Designing a nanobody against a YdcH family protein

The target is a YdcH family protein from Thiotrichales, possibly a single domain of it: MFGESHDLAIEFPEYKERIHDLKMHDRHFAKLYDEHSEVDAQLHRIEQGIEVHADEFVETLKLRRLHLKDEMYGLIKQAAA

The starting nanobody, numbered sequentially along its chain: QVQLVESGGGLVQPGGSLRLSCAASGFISRVSILSWVRQAPGEGFEWVSSILRDGVTVDGDSAKGRFTTSRDDAKNTLYLQMSNLQPEDTGVYYCATGAPLSRDDPSSSWGQGTQVTVSS

In silico complex, binder last:
Amino acid sequence: MFGESHDLAIEFPEYKERIHDLKMHDRHFAKLYDEHSEVDAQLHRIEQGIEVHADEFVETLKLRRLHLKDEMYGLIKQAAA
Amino acid sequence: QVQLVESGGGLVQPGGSLRLSCAASGFISRVSILSWVRQAPGEGFEWVSSILRDGVTVDGDSAKGRFTTSRDDAKNTLYLQMSNLQPEDTGVYYCATGAPLSRDDPSSSWGQGTQVTVSS
Repeated sequence: MFGESHDLAIEFPEYKERIHDLKMHDRHFAKLYDEHSEVDAQLHRIEQGIEVHADEFVETLKLRRLHLKDEMYGLIKQAAA
Repeated sequence: QVQLVESGGGLVQPGGSLRLSCAASGFISRVSILSWVRQAPGEGFEWVSSILRDGVTVDGDSAKGRFTTSRDDAKNTLYLQMSNLQPEDTGVYYCATGAPLSRDDPSSSWGQGTQVTVSS
């Protein structure tokens, strides 16, 4: 079963260059980007049946992934100012 | 790579408490998910708990209400405070990056473990 991509540049293609610039030059944004990637990778492993964890753990990771995306989006919009 | 070393295990009586530490030789501030995993003699690995970078913890069934997981990024250390320990909690406790259930996972780093023995 194909899982959805949660890559920030795929979800916001119009901001791809700004995302790249922030990742390279903004330490806070880079940390958020890296954390989002790590959380997403863990979720993919669970979704593919490689590891089994409680539903609460999965839900916690999904909420964290969403919060990281929202925070990064706010930073992307602020950089436009 | 982060290298991990657990400590603080020992022998305790049922109902007792222990605090495990996991010292890291790298920057755990760059590690978004840290976990405690345990293995009883002759059994597979059991996930105990995980902690995310923002401090949010998720406990497995064995840990709920009894164990508290924390991280101190300034000291590069992960902690597991265990209370009300029972014989079923006996095993080797490992810290790991991510939330692995197998040492075969190349994306995770594991410590060598610390023995916890709960015996009356």

All structures and binding effects here come from computation, not measurement.

1. Where does Ser50Thr+Ser107Arg land relative to the starting design? Below it in predicted binding. The binder's Ser50, in the CDR2 loop, rests against target Phe57, while Ser107 in CDR3 grazes target Arg45. The swaps add a methyl group and a positive charge, but the variant has no reliable pose to show their effects. Both are dropped.

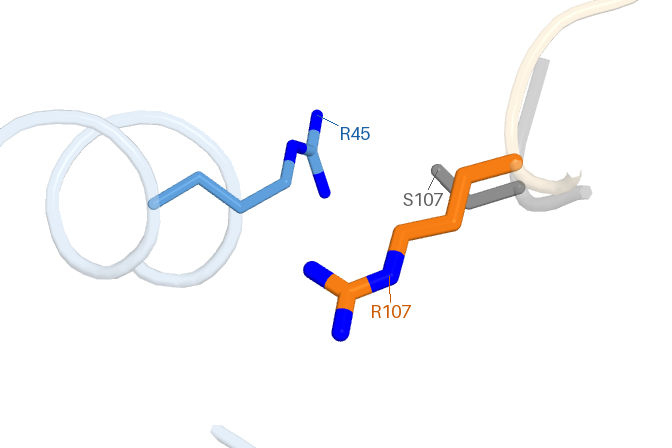
Ser107Arg beside Arg45, with the old side chain in gray, the new one in orange and target residues in blue. Here and below, any dashes link polar atoms that lie close in one sampled model; a bond that most other predictions lack is treated as absent in the text.

2. Would Leu52Pro+Arg53Ser be expected to raise or lower binding? Lower it sharply, most likely. In CDR2, Leu52 lies against the target's Leu61 and Arg64, and Arg53 against its Glu35. The variant cannot be placed with confidence, but shortening both side chains plausibly gives up these helix contacts, and proline also constrains the backbone.

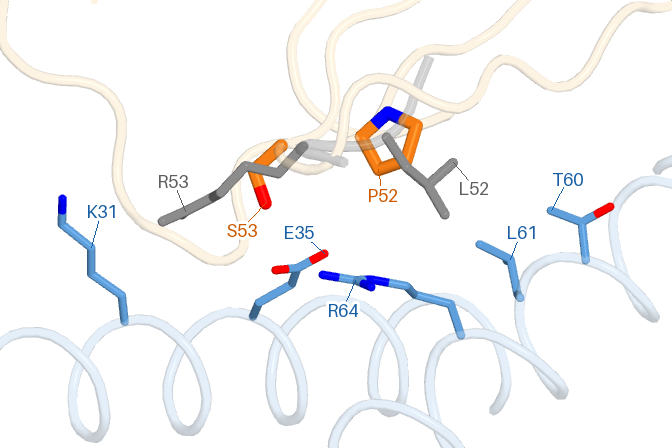
Leu52Pro+Arg53Ser laid onto the earlier pose, near target Glu35, Leu61 and Arg64.

3. Does binding get better or worse with Ile33Phe+Leu52Thr? Much worse, by prediction. Ile33 in CDR1 sits against target Gln42, where a ring would need more room. Threonine offers target Leu61 less hydrophobic surface than leucine does. Either could matter, and no dependable pose emerges to separate them.

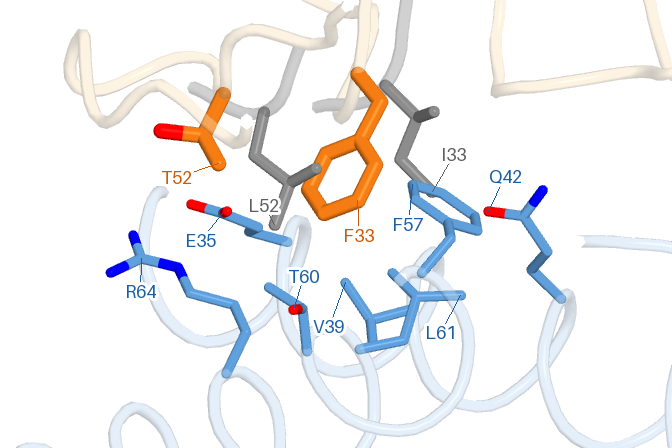
Ile33Phe+Leu52Thr with target Gln42, Leu61 and Arg64.

4. What is the call on Ala99Leu+Asp105Glu: keep, cut or indifferent? Cut; computed binding falls steeply. In CDR3, Ala99 meets target Phe57, and Asp105 lies near the like-charged target Glu51. Leucine may crowd the ring, while glutamate retains the negative charge. The variant's placement is too uncertain to check this.

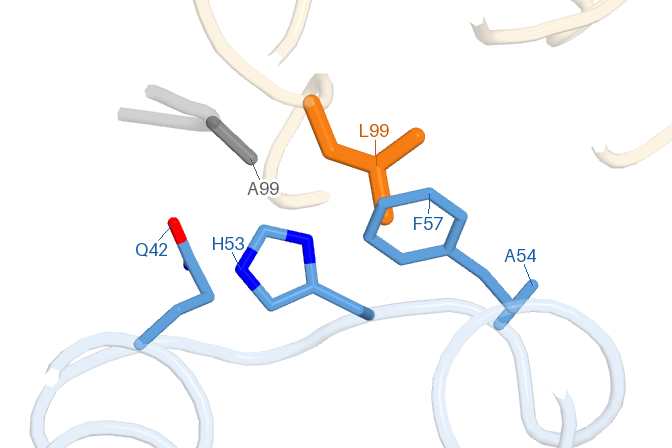
Ala99Leu among target Gln42, His53, Ala54 and Phe57.

5. Say we engineer Arg30Ala+Leu52Ser into the binder: gain, loss or no real change? A large predicted loss. Arg30 in CDR1 only brushes target Glu38, whereas Leu52 has substantial contact with target Leu61 and Arg64. A small polar serine at 52 is therefore the likelier culprit, though the swaps come together and the new contacts are unresolved.

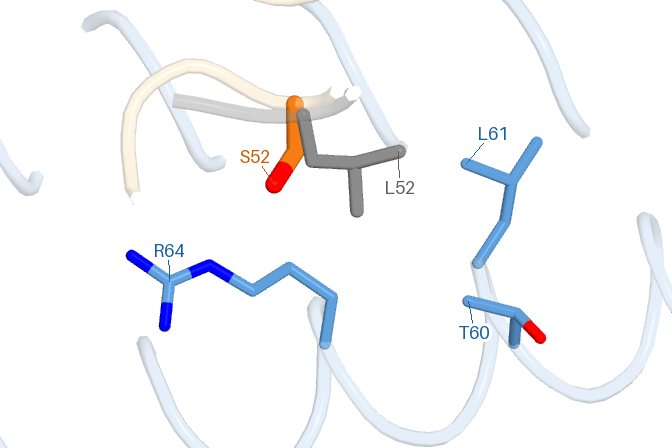
Leu52Ser laid onto the earlier pose, facing target Thr60, Leu61 and Arg64.

6. Where does Leu52Phe+Arg53Ile+Ser107Arg land relative to the best design so far, still the starting one? Far below it in the predictions. Phenylalanine keeps position 52 hydrophobic, but isoleucine removes a positive charge beside target Glu35, and arginine adds one near target Arg45. With no trustworthy pose, the blame cannot be divided.

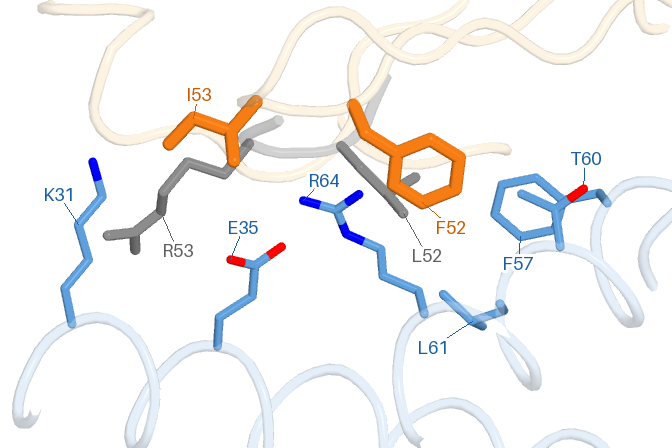
Leu52Phe+Arg53Ile near target Glu35, Leu61 and Arg64.

7. Should Gly98Ser+Leu101Phe raise or lower binding? It is expected to lower it greatly. In CDR3, Gly98 skims target Gln42, and Leu101 leans on Val52 in a target loop. Both swaps add bulk, and losing glycine restricts the backbone, which may disturb CDR3. How the variant would sit remains unclear.

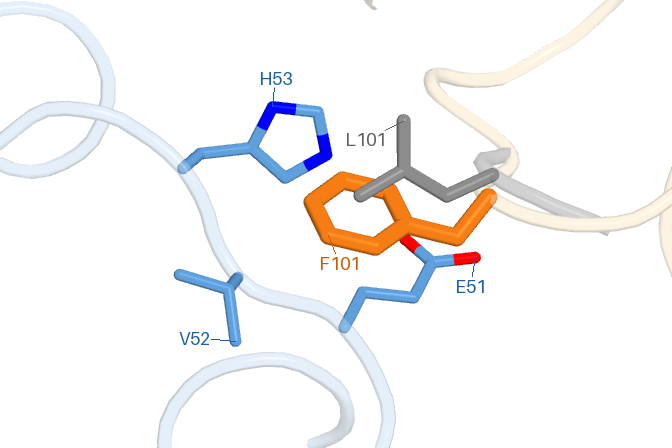
Leu101Phe laid onto the earlier pose, beside target Glu51, Val52 and His53.

8. Is binding better or worse with Ser32Asn+Ser50Thr+Leu101Val? Much worse, as modelled. Ser32 in CDR1 hydrogen-bonds to target Glu38 through both backbone and side chain, and asparagine alters that geometry. The other swaps change the shapes facing target Phe57 and Val52. No convincing pose is found, so the contacts leave the loss unexplained.

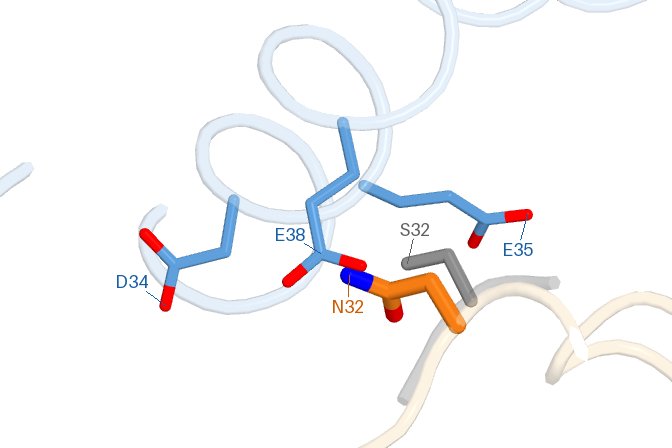
Ser32Asn with target Asp34, Glu35 and Glu38.

9. Keep, cut or stay indifferent to Gly98Met+Leu101Phe? Cut; modelled binding worsens severely. A long methionine replaces the glycine near target Gln42, and a ring again replaces the leucine on target Val52. The pose is again uncertain. Trial 7 shares both Phe101 and the loss of Gly98, so either could be responsible.

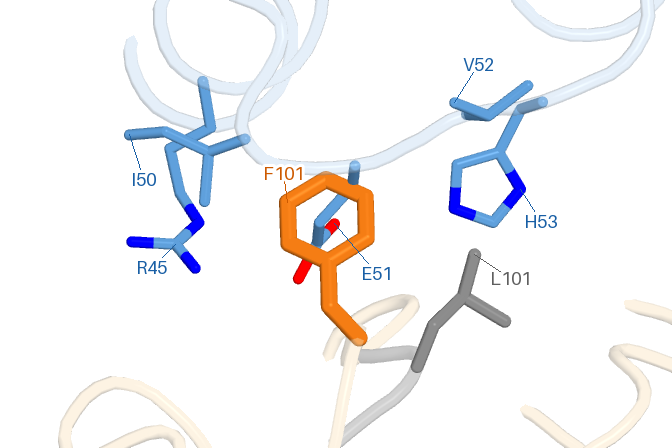
Leu101Phe laid onto the earlier pose, near target Arg45 and the loop from Ile50 to His53.

10. Suppose the binder carries Ser32Asn+Leu52Phe+Leu101Val: gain, loss or no real change? A predicted loss. The swaps preserve polarity facing target Glu38 and hydrophobicity facing target Leu61 and Val52, but they change the shape at all three sites. Lacking a firm pose, we cannot tell which fit suffers.

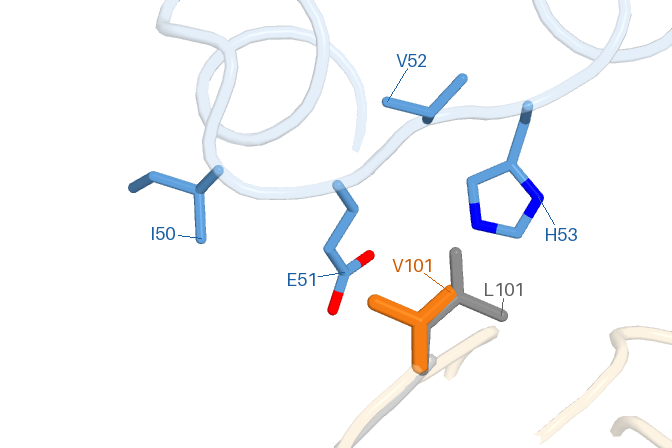
Leu101Val laid onto the earlier pose, beside target Glu51, Val52 and His53.

11. Where does Leu52Phe+Val56Thr fall against the best design so far? Below it, by computation. Both swaps are in CDR2: a ring replaces the leucine against target Leu61 and Arg64, and a hydroxyl appears where Val56 grazes target Thr60. The variant's contacts are too uncertain to give a reason.

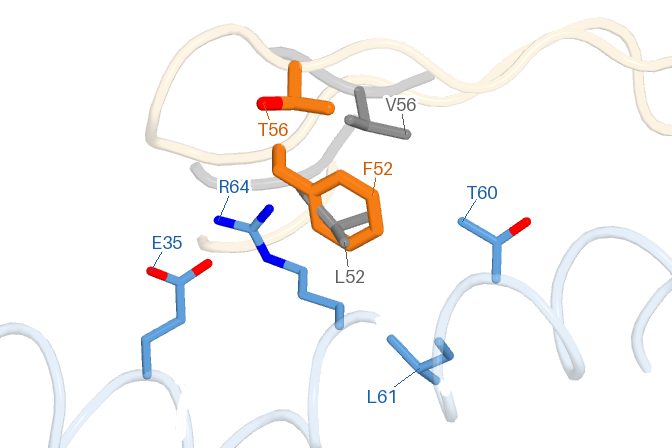
Leu52Phe+Val56Thr near target Thr60, Leu61 and Arg64.

12. Would Ser50Gln+Val56Ala+Ala99Ser raise or lower binding? Lower it steeply, the prediction says. Binder Ser50 and Ala99 both touch target Phe57, while Val56 contributes little contact. A longer amide and an extra hydroxyl may suit that nonpolar ring poorly, although no secure pose supports the inference. The starting design stays in place.

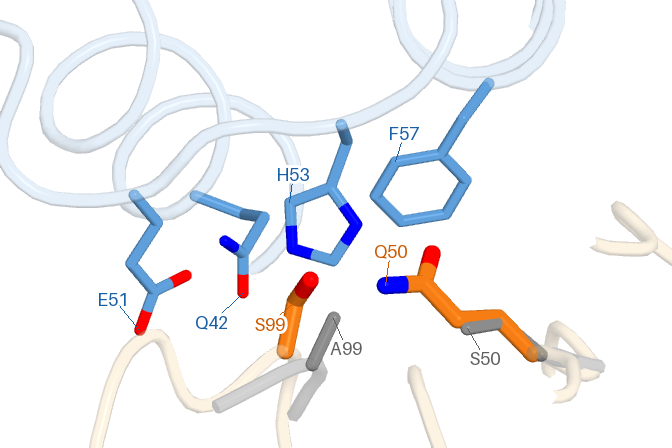
Ala99Ser+Ser50Gln laid onto the earlier pose, with target Gln42, His53 and Phe57.

13. With Ser32Asn+Ser50Thr+Ser107Arg, does binding improve or worsen? It is predicted to improve, and all three swaps carry forward. The pose shifts. Where Ser32 bonded only to target Glu38, Asn32 hydrogen-bonds to both Asp34 and Glu38 and rests against Glu35. Thr50 keeps the contact with target Phe57. Arg107 forms a salt bridge with target Glu51 and lies along Arg45 despite their like charges. Binder Ile33 also gains contact with target Glu38, and binder Arg53 nears the positive target Lys31. Only Asn32 separates this variant from trial 1, so it helps here, yet trials 8 and 10 suggest that it depends on its partners.

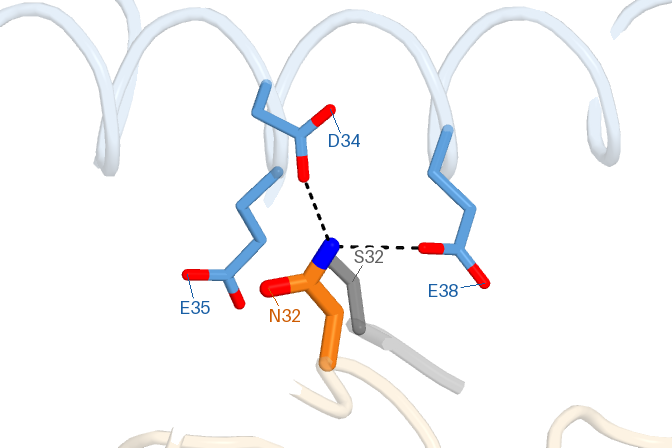
Ser32Asn beside target Asp34, Glu35 and Glu38.

14. What is the call on Asp54Lys+Leu101Ala: keep, cut or indifferent? Indifferent; predicted binding is about flat, and neither swap is adopted. Asp54 in CDR2 forms a salt bridge with target Arg64, whereas Lys54 lies against target Glu38 with a backbone hydrogen bond. Leu101, by now touching target Glu51 and His53, gives way to an alanine on target Ala54. The binder takes a different pose, so the tie does not show that the old contacts are dispensable.

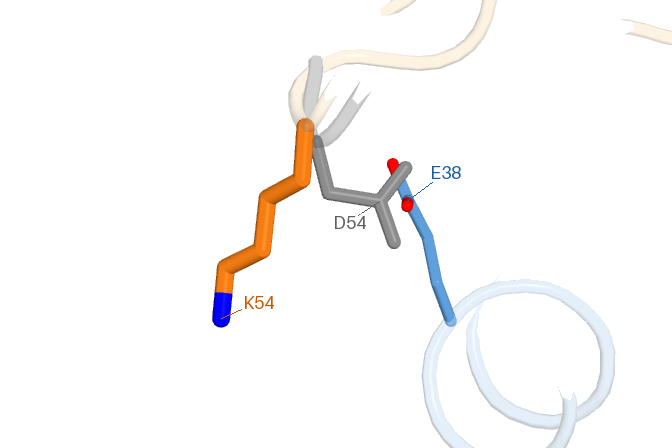
Asp54Lys near target Glu38, with the old binder laid onto the new pose.

15. Say we introduce Asp59Asn+Arg107Ile: gain, loss or no real change? A heavy computed loss. Asp59 in CDR2 scarcely reaches target Glu56, while Arg107 pairs with target Glu51. Isoleucine cannot make that salt bridge, which is a plausible cause, but the variant has no clear pose and neither swap is tested alone.

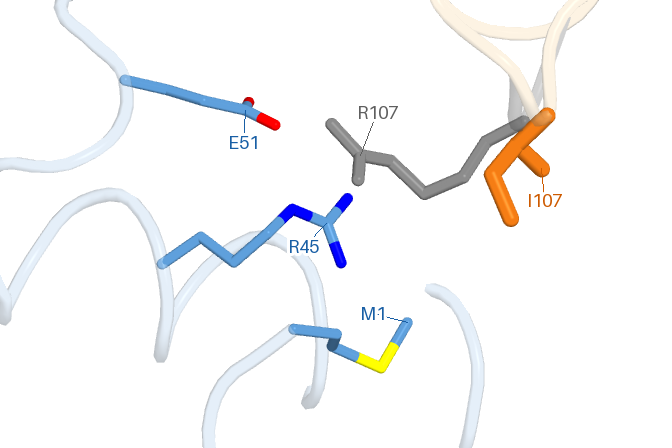
Arg107Ile laid onto the earlier pose, with target Arg45 and Glu51.

16. Where does Thr50Val+Arg53Trp+Arg107Tyr land relative to the best design so far? Far below it in predicted binding. Valine removes a hydroxyl beside target Phe57, tryptophan replaces the arginine against target Lys31, and tyrosine gives up the charge pairing with target Glu51. Losing two positive charges may hurt on this largely acidic face, though the new contacts are unknown.

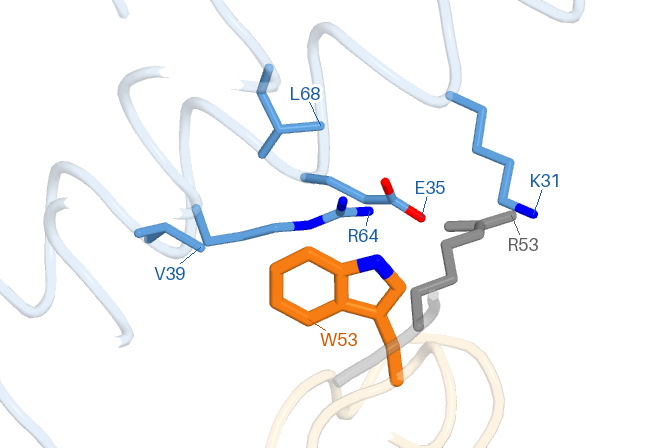
Arg53Trp near target Lys31, Glu35 and Val39.

17. Would Asn32Ser+Arg107Gly be expected to raise or lower binding? Lower it a great deal, most likely. Ser32 restores the earlier hydrogen bonds to target Glu38 but loses the one to Asp34. Gly107 makes no salt bridge and hardly reaches target Arg45. Binder Ile33 returns to target Gln42, and binder Arg53 leaves target Lys31. Easing these like-charge encounters apparently cannot make up for the lost bonds. The trial 13 design stands.

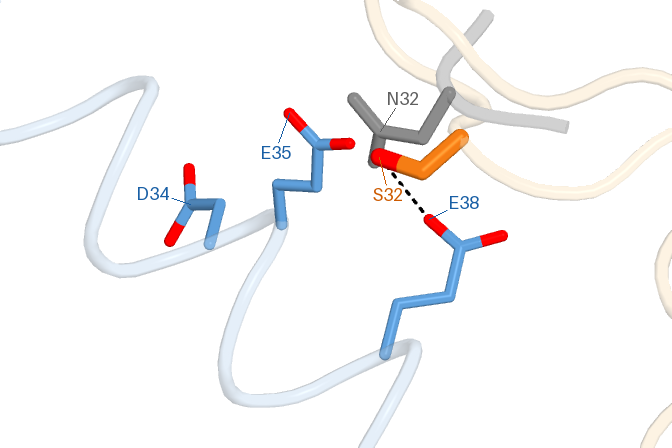
Asn32Ser with target Asp34, Glu35 and Glu38.

18. Is binding better or worse with Val56Thr+Asp59Ser? Better, by prediction, and both swaps are kept. Before and after, these CDR2 positions only brush target Thr60 and Glu56 respectively, so the contacts do not explain the gain. Removing a negative charge near target Glu56 might help, although trial 15 also removes it, alongside another swap, and loses.

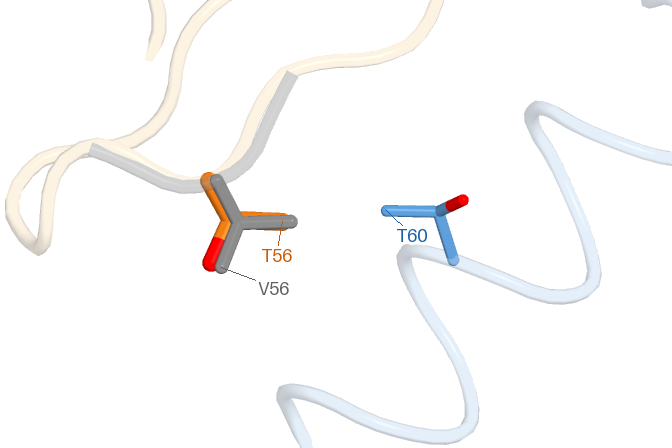
Val56Thr beside target Thr60.

19. Keep, cut or stay indifferent to Leu52Phe+Leu101Val? Keep both; predicted binding improves. Phe52 retains leucine's contacts with target Leu61 and Arg64 and extends to Thr60. Val101 still touches target Glu51 and His53, and binder Ala99 gains a backbone hydrogen bond to target Gln42. Broader packing and a snugger CDR3 may both contribute. The same pair is part of the loss in trial 10, so its value seems to depend on the swaps adopted since.

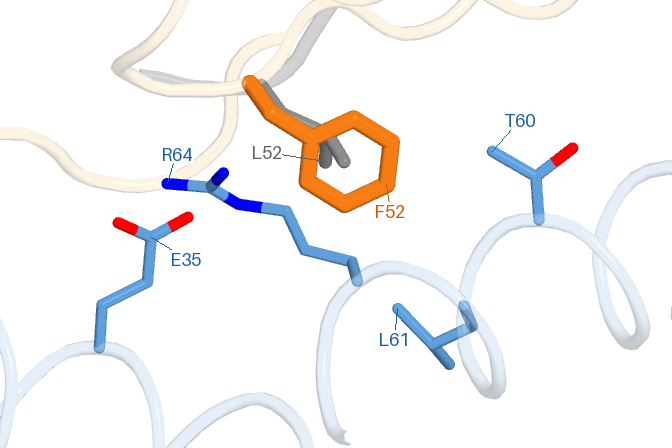
Leu52Phe with target Thr60, Leu61 and Arg64.

The best design overall comes from trial 19. It carries Ser32Asn+Ser50Thr+Leu52Phe+Val56Thr+Asp59Ser+Leu101Val+Ser107Arg, has a confidently modelled interface and is predicted to bind far better than the starting nanobody.

Its sequence: QVQLVESGGGLVQPGGSLRLSCAASGFISRVNILSWVRQAPGEGFEWVSTIFRDGTTVSGDSAKGRFTTSRDDAKNTLYLQMSNLQPEDTGVYYCATGAPVSRDDPRSSWGQGTQVTVSS

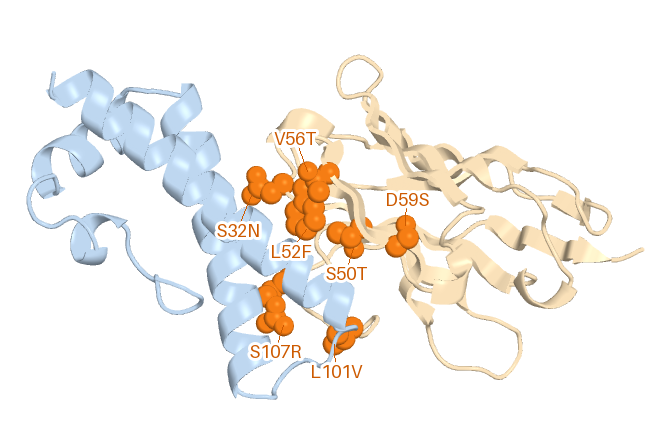
The whole final complex, with the target in pale blue, the binder in pale orange and side chains that differ from the start as orange spheres.

The predictions favor a binder that covers target Phe57 with Trp47, Val58 and compact side chains such as Thr50 and Ala99. They favor a large hydrophobic residue at binder position 52, against target Thr60, Leu61 and Arg64, and a modest one at 101, beside the target loop.

Around this core, the favored design answers the target's charges. Binder Asn32 hydrogen-bonds to Asp34 and Glu38, while binder Arg53, Asp54, Lys64 and Arg107 form salt bridges with target Glu35, Arg64, Glu56 and Glu51 respectively. Small polar residues serve at binder positions 56 and 59.

The predictions discourage proline or small polar residues at 52, bulk at 98 and 99, a ring at 101, and removing arginine from 53 or 107, although each warning rests on combined swaps. Above all, they favor judging swaps in context, since every swap in the final design except Asp59Ser also appears in a losing trial.